The target is PaaI, a bacterial acyl-coenzyme A thioesterase: MSHNAWRNARAMYENDACAQAYGIDIIEMDEGVAVLTMTVTPQMLNGHKSCHGGQLFTLADTAFAYACNSQGLAAVASGCTIDFVRPAFAQDKLTATAQVRHQGKQTGVYDIEIVNQEHKTVALFRGKSHRIGGTITGEA

The starting design was a 63-residue minibinder: SEFEKELEKYKELMEEILKKYGPSPKGRKLFRAVITDFLDKYPGPSERSALREVLFDVMDKFQ

The site on PaaI included its first residue, M1, a helix bearing H3, W6, R7, R10 and Y13, and a strand where hydrophobic I27 lies among acidic D25, E28 and D30. The binder's second helix lay mainly against that strand and its third mainly against the target helix. All structures and binding effects described here were predicted by computation, and none was measured in a laboratory.

## Variant 1: R28S and D60I

Swapping R28S into the binder's second helix and D60I into its third weakened predicted binding. Serine hydrogen-bonded to the backbone of target M1 but gave up arginine's salt bridge to target E28. Isoleucine rested against target R7 and R10, whereas aspartate had paired with R10's charge and hydrogen-bonded to target H3 through the backbone. The lost charge pairs probably outweighed the gains, and the starting design stayed.

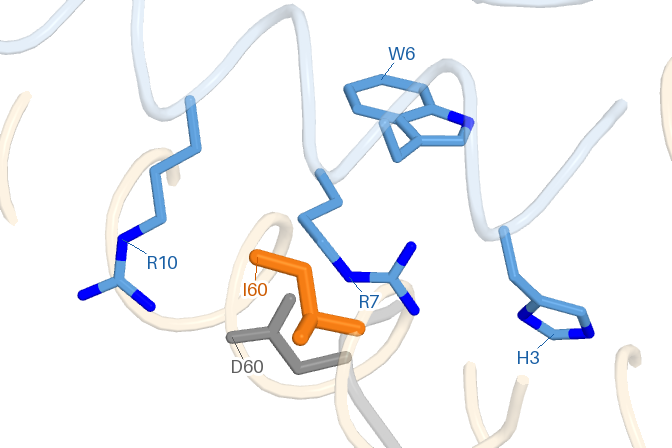
D60I beside target H3, R7 and R10, with the old side chain gray, the new one orange and target residues blue. Each close-up shows one of several predicted models, with close polar atoms joined by dashes; some don't hold up in repeat predictions, and the text doesn't count them.

## Variant 2: I35F and R52I

With I35F in the second helix and R52I in the third, predicted binding was far weaker. Binder I35 had touched target I27, while R52 had hydrogen-bonded to target Y13 and formed a salt bridge with target D25. Isoleucine can supply neither polar interaction, and phenylalanine may have been too bulky. The variant could not be placed reliably on the target, so both explanations are tentative.

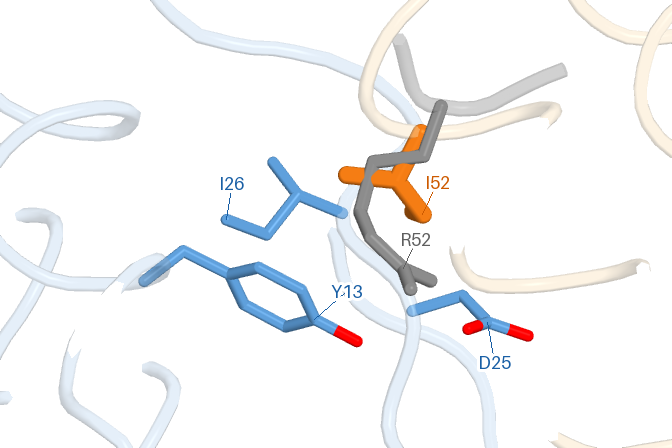
R52I with target Y13, D25 and I26.

## Variant 3: P23S and F56W

The calculation favored P23S, in the loop before the second helix, together with F56W in the third. Proline had only grazed target M1, but serine settled against it and hydrogen-bonded to its backbone. Tryptophan met the same target residues as phenylalanine, W6, R10 and Y13, and its larger ring may have covered them better. Although binder E53, D57 and D60 lost their salt bridges to target R10, this became the best design so far.

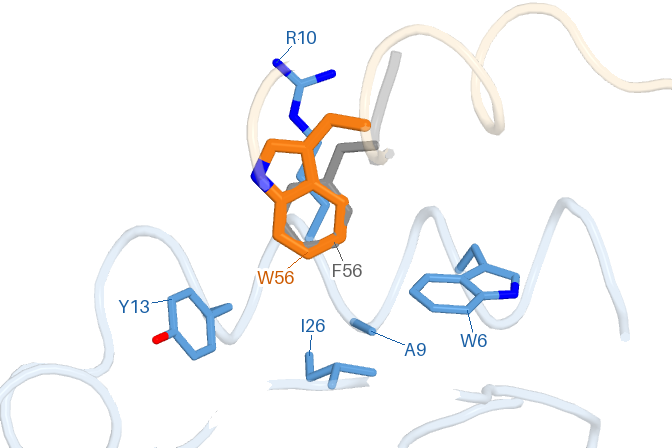
F56W with target W6, R10 and Y13.

## Variant 4: T36E and M59I

Adding T36E in the second helix and M59I in the third strengthened predicted binding, and both were kept. The longer glutamate lay against target I27, which threonine had scarcely reached. Isoleucine left target M1, stayed on W6 and made a backbone hydrogen bond to H3. Binder F31 and I35 also reached target W6, suggesting that closer packing around that ring offset the hydrogen bonds lost by binder S23 and D60.

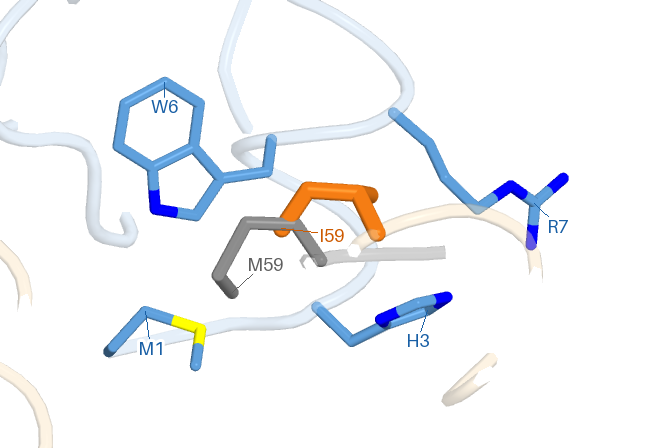
M59I among target M1, H3, W6 and R7.

## Variant 5: R32E and L55I

The variant carrying R32E in the second helix and L55I in the third was predicted to bind far more weakly. Binder R32 had formed a salt bridge with target E28. Glutamate still touched target I27 and E28, but put one negative charge beside another. Isoleucine kept leucine's contact with target W6, which makes charge repulsion the likelier cause.

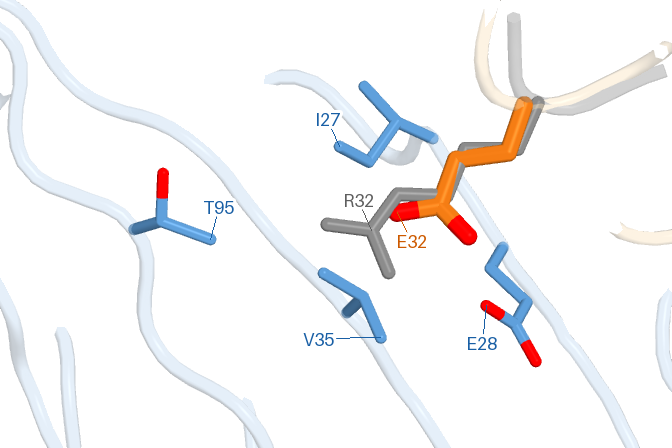
R32E beside target I27 and E28.

## Variant 6: F31Y and E36Q

The second-helix swaps F31Y and E36Q were strongly disfavored by the calculation. Binder F31 had rested on target W6, and E36 on target I27. Tyrosine adds a hydroxyl that can be costly to bury, and glutamine removes a charge. With no dependable model of the complex, however, the contacts could not explain why such modest changes cost so much.

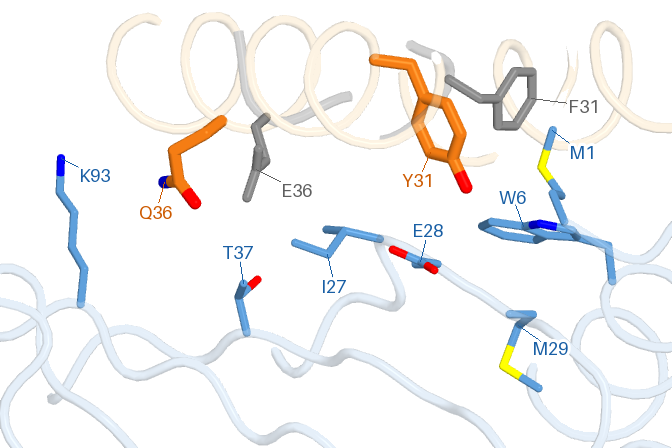
F31Y and E36Q with target M1, W6 and I27.

## Variant 7: R32F and L39I

Predicted binding was also much weaker with R32F and L39I, both in the second helix. No trustworthy bound arrangement emerged. Phenylalanine could not have replaced arginine's salt bridge to target E28, and isoleucine, which branches nearer the backbone, may have disturbed the contact leucine had made with target D25.

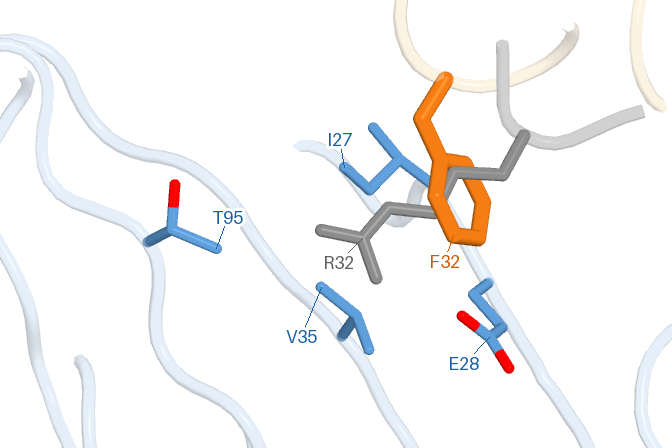
R32F with target I27, E28, V35 and T95.

## Variant 8: R32K and W56P

Combining R32K in the second helix with W56P in the third was expected to hurt binding badly, and it left the binder's placement uncertain. Lysine preserved the positive charge that had paired with target E28. Proline is the stronger suspect, since it tends to break helices and removed the ring covering target W6, R10 and Y13, though the two effects were not separated.

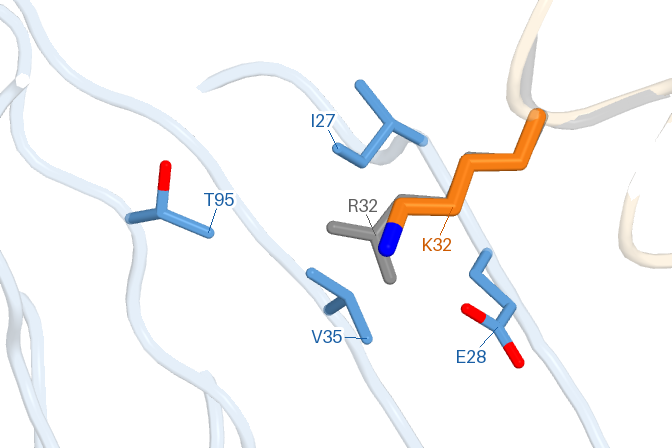
R32K near target I27 and E28, with the variant laid onto the earlier design's pose.

## Variant 9: K5R and L55I

With K5R in the first helix and L55I in the third, the binder was predicted to bind more tightly, and both swaps were carried forward. Position 5 had no lasting target contact before or after. Isoleucine touched target W6 as leucine had, but its shape may have adjusted how the helix sat: binder I59 and F62 now leaned on target H3, and I59 gained a backbone hydrogen bond to target R7. The result also points to R32E as the trouble in variant 5.

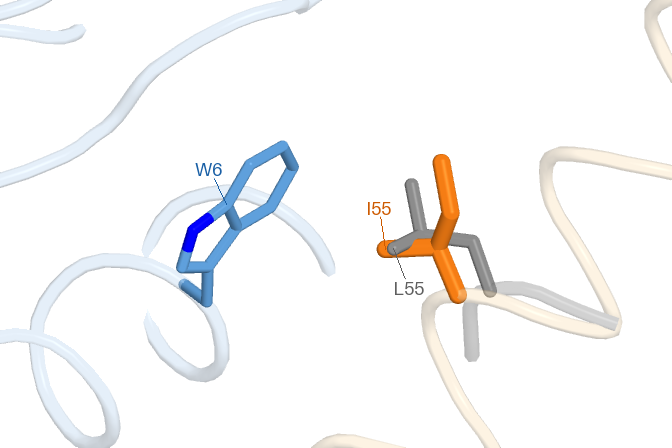
L55I next to target W6.

## Variant 10: E36R and Q63L

E36R in the second helix and Q63L at the binder's tail gave weaker predicted binding. Arginine traded glutamate's contact with target I27 for one with T37 and a hydrogen bond to T95. Leucine reached target M1 and H3, where glutamine had only brushed R7. Meanwhile binder R28 lost its salt bridge to target D30, and binder I35 left target W6. The new contacts were apparently worth less than those displaced.

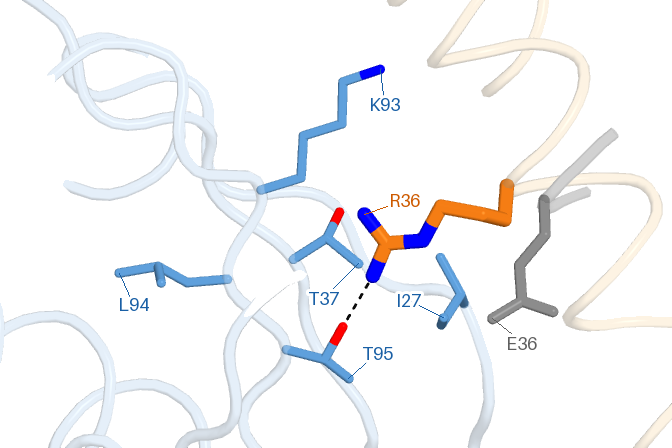
E36R with target I27, T37 and T95.

## Variant 11: F31Q and I55L

The calculation disfavored F31Q in the second helix paired with the reversal I55L in the third. Leucine still touched target W6, but polar glutamine lost phenylalanine's hold on that ring and found no regular partner. Binder I59 and D60 also lost their bonds to target R7, and F62 no longer leaned on target H3. Either swap could have contributed.

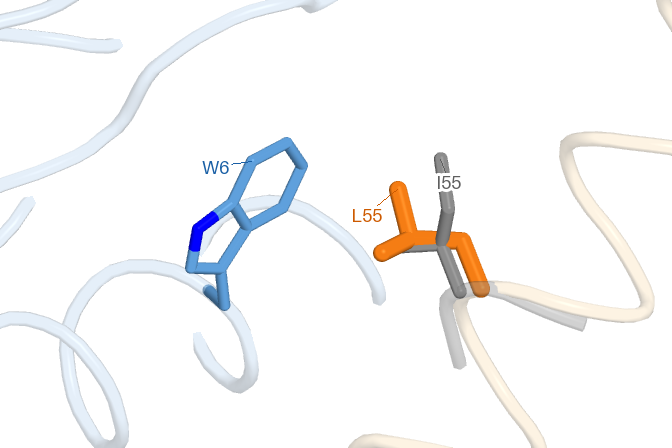
I55L next to target W6.

## Variant 12: G27A and Q63S

Predicted binding was stronger with G27A in the second helix and Q63S at the tail, making this the best design so far. Alanine's methyl group reached target M1, which glycine had not held. Binder L18 also met M1, and binder S23 and S24 formed backbone-to-backbone hydrogen bonds with it, although some third-helix contacts with target H3 and R7 lapsed. Serine 63 only skimmed the target, so alanine, which also stabilizes helices, is the more plausible contributor, though it was not tested alone.

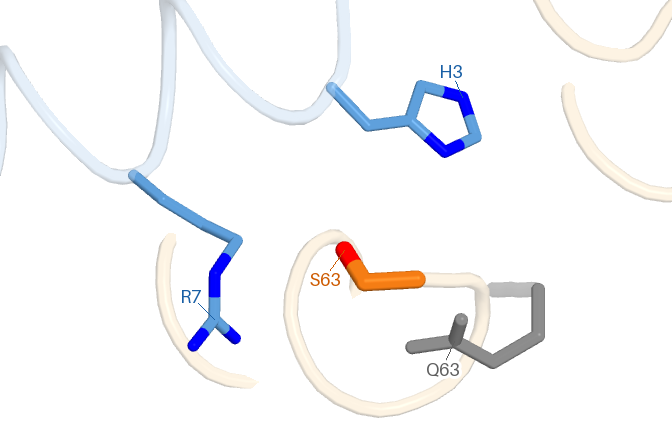
Q63S near target H3 and R7.

## Variant 13: R48N and I55E

Two third-helix swaps, R48N and I55E, made predicted binding far weaker. Short, neutral asparagine could not reproduce arginine's salt bridge to target D25, and glutamate put a charge where isoleucine had lain against target W6. Burying that charge would probably be costly, but the modelled complex was too uncertain to show it.

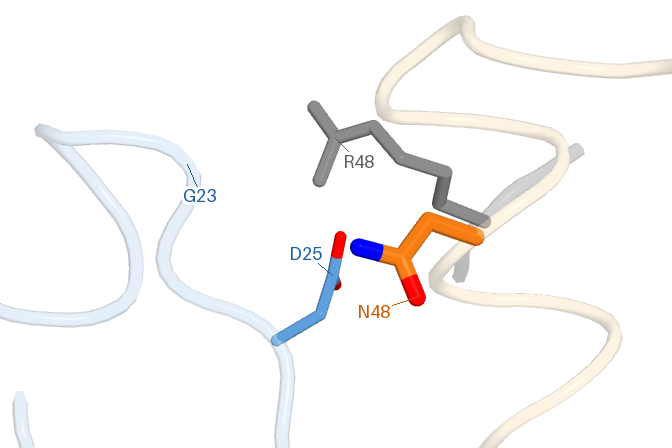
R48N near target G23 and D25, with the variant laid onto the earlier design's pose.

## Variant 14: R28F and F62T

R28F in the second helix and F62T in the third were expected to hurt binding. Arginine had touched target M1 and paired with acidic E28 and D30, whereas phenylalanine lay against target S2, H3 and W6. Threonine kept the backbone hydrogen bond to target H3 and bonded further with it. That seemingly could not repay the lost salt bridges, or the contacts that binder L18, S23 and S24 lost with target M1.

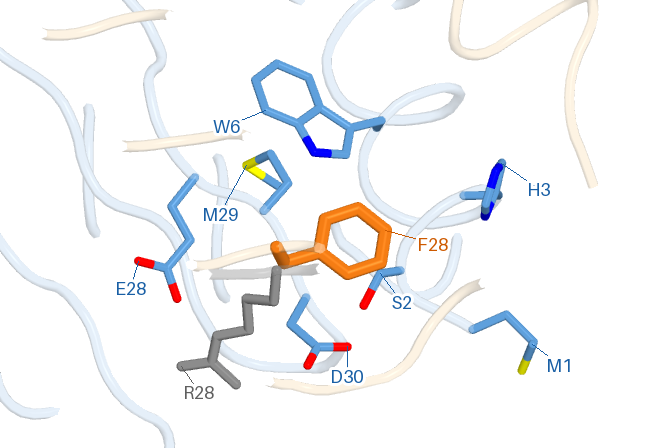
R28F with target S2, H3, W6, E28 and D30.

## Variant 15: S24A and R28L

The binder was predicted to bind more weakly with S24A in the loop and R28L in the second helix. Alanine kept serine's hydrogen bond to target M1, which needed only backbone atoms. Leucine still touched target M1 and E28, but could not form arginine's salt bridges to E28 and D30. This suggests that position 28 needed charge as well as bulk.

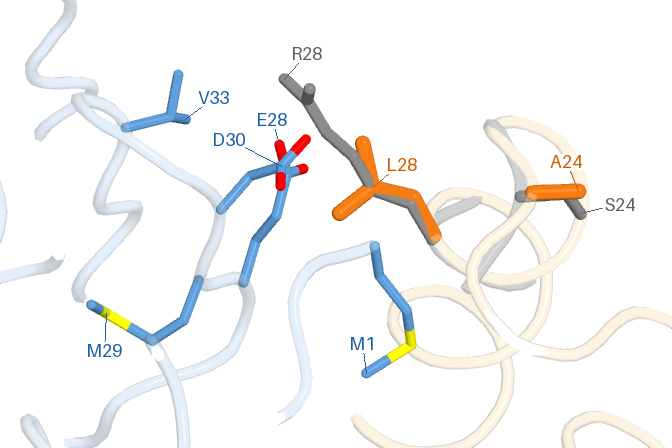
R28L and S24A with target M1, E28 and D30.

## Variant 16: L18F and R48S

Pairing L18F in the first helix with R48S in the third weakened predicted binding. Phenylalanine kept leucine's contact with target M1 and extended to H3. Serine, however, hardly reached target D25, arginine's salt-bridge partner. Extra packing at one end of the site probably failed to cover the loss at the other.

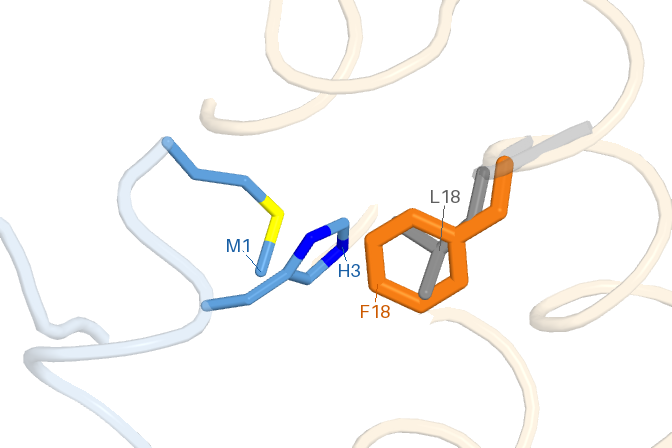
L18F beside target M1 and H3.

## Variant 17: R28I and F31E

R28I and F31E, both in the second helix, were disfavored by the calculation. Isoleucine stayed against target E28 and D30 without balancing their charge, and glutamate lost phenylalanine's contacts with target M1 and W6. Binder S23, S24 and A27 also lost their grip on target M1, hinting that the replaced side chains had helped hold it in place.

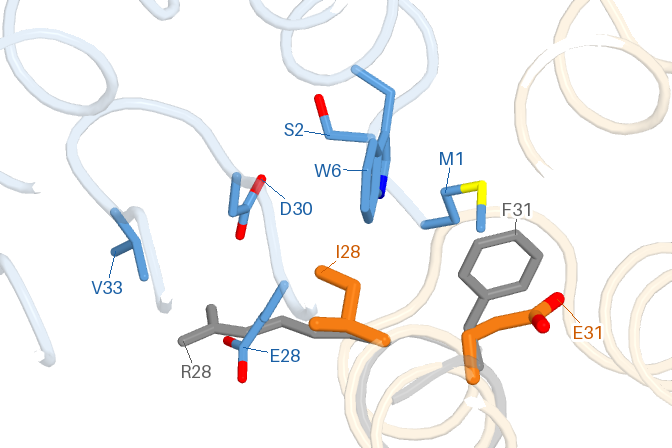
R28I and F31E with target M1, W6, E28 and D30.

## Variant 18: S23P and W56F

Restoring the starting residues with S23P in the loop and W56F in the third helix made predicted binding far weaker. Proline, which has no backbone NH, touched target M1 but lost serine's backbone hydrogen bond to it. Phenylalanine covered target W6 and R10 but no longer reached Y13. Binder D57 regained a salt bridge to target R10, apparently too little to compensate. As in variant 3, the two positions changed together, so their shares are unknown.

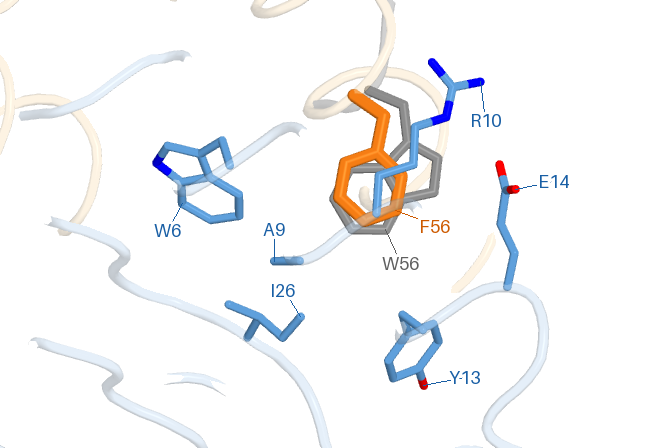
W56F with target W6, R10 and Y13.

## The final design

The best design overall was variant 12, carrying K5R, P23S, G27A, T36E, L55I, F56W, M59I and Q63S. It was predicted to bind far more tightly than the start, and its interface was modelled with confidence.

Its sequence: SEFERELEKYKELMEEILKKYGSSPKARKLFRAVIEDFLDKYPGPSERSALREVIWDVIDKFS

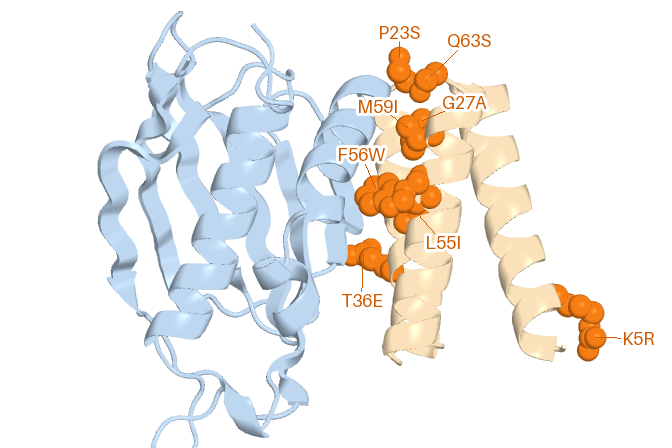
The final complex, with the target pale blue, the binder pale orange and side chains that differ from the start as orange spheres.

## What PaaI wants from a binder

The predictions favor a hydrophobic cluster around target W6, built from binder F31, I35, I55 and I59, with a broad aromatic side chain at 56 spanning target W6, R10 and Y13. They also favor a cradle for target M1, made of binder L18, a small alanine at 27 and a loop backbone free to hydrogen-bond at 23 and 24.

Along the acidic strand, the predictions favor long, positive side chains: binder R28 facing target E28 and D30, R32 facing target E28, and R48 and R52 facing target D25. Elsewhere the charges ran the other way, with binder D40 meeting target K93 and binder D60 meeting target R7 and R10.

Because the swaps came in pairs, advice on single positions is an inference. Within that limit, the calculations argue against trading those arginines for neutral or acidic residues, putting polar groups at binder positions 31 or 55, and placing proline at 23 or 56.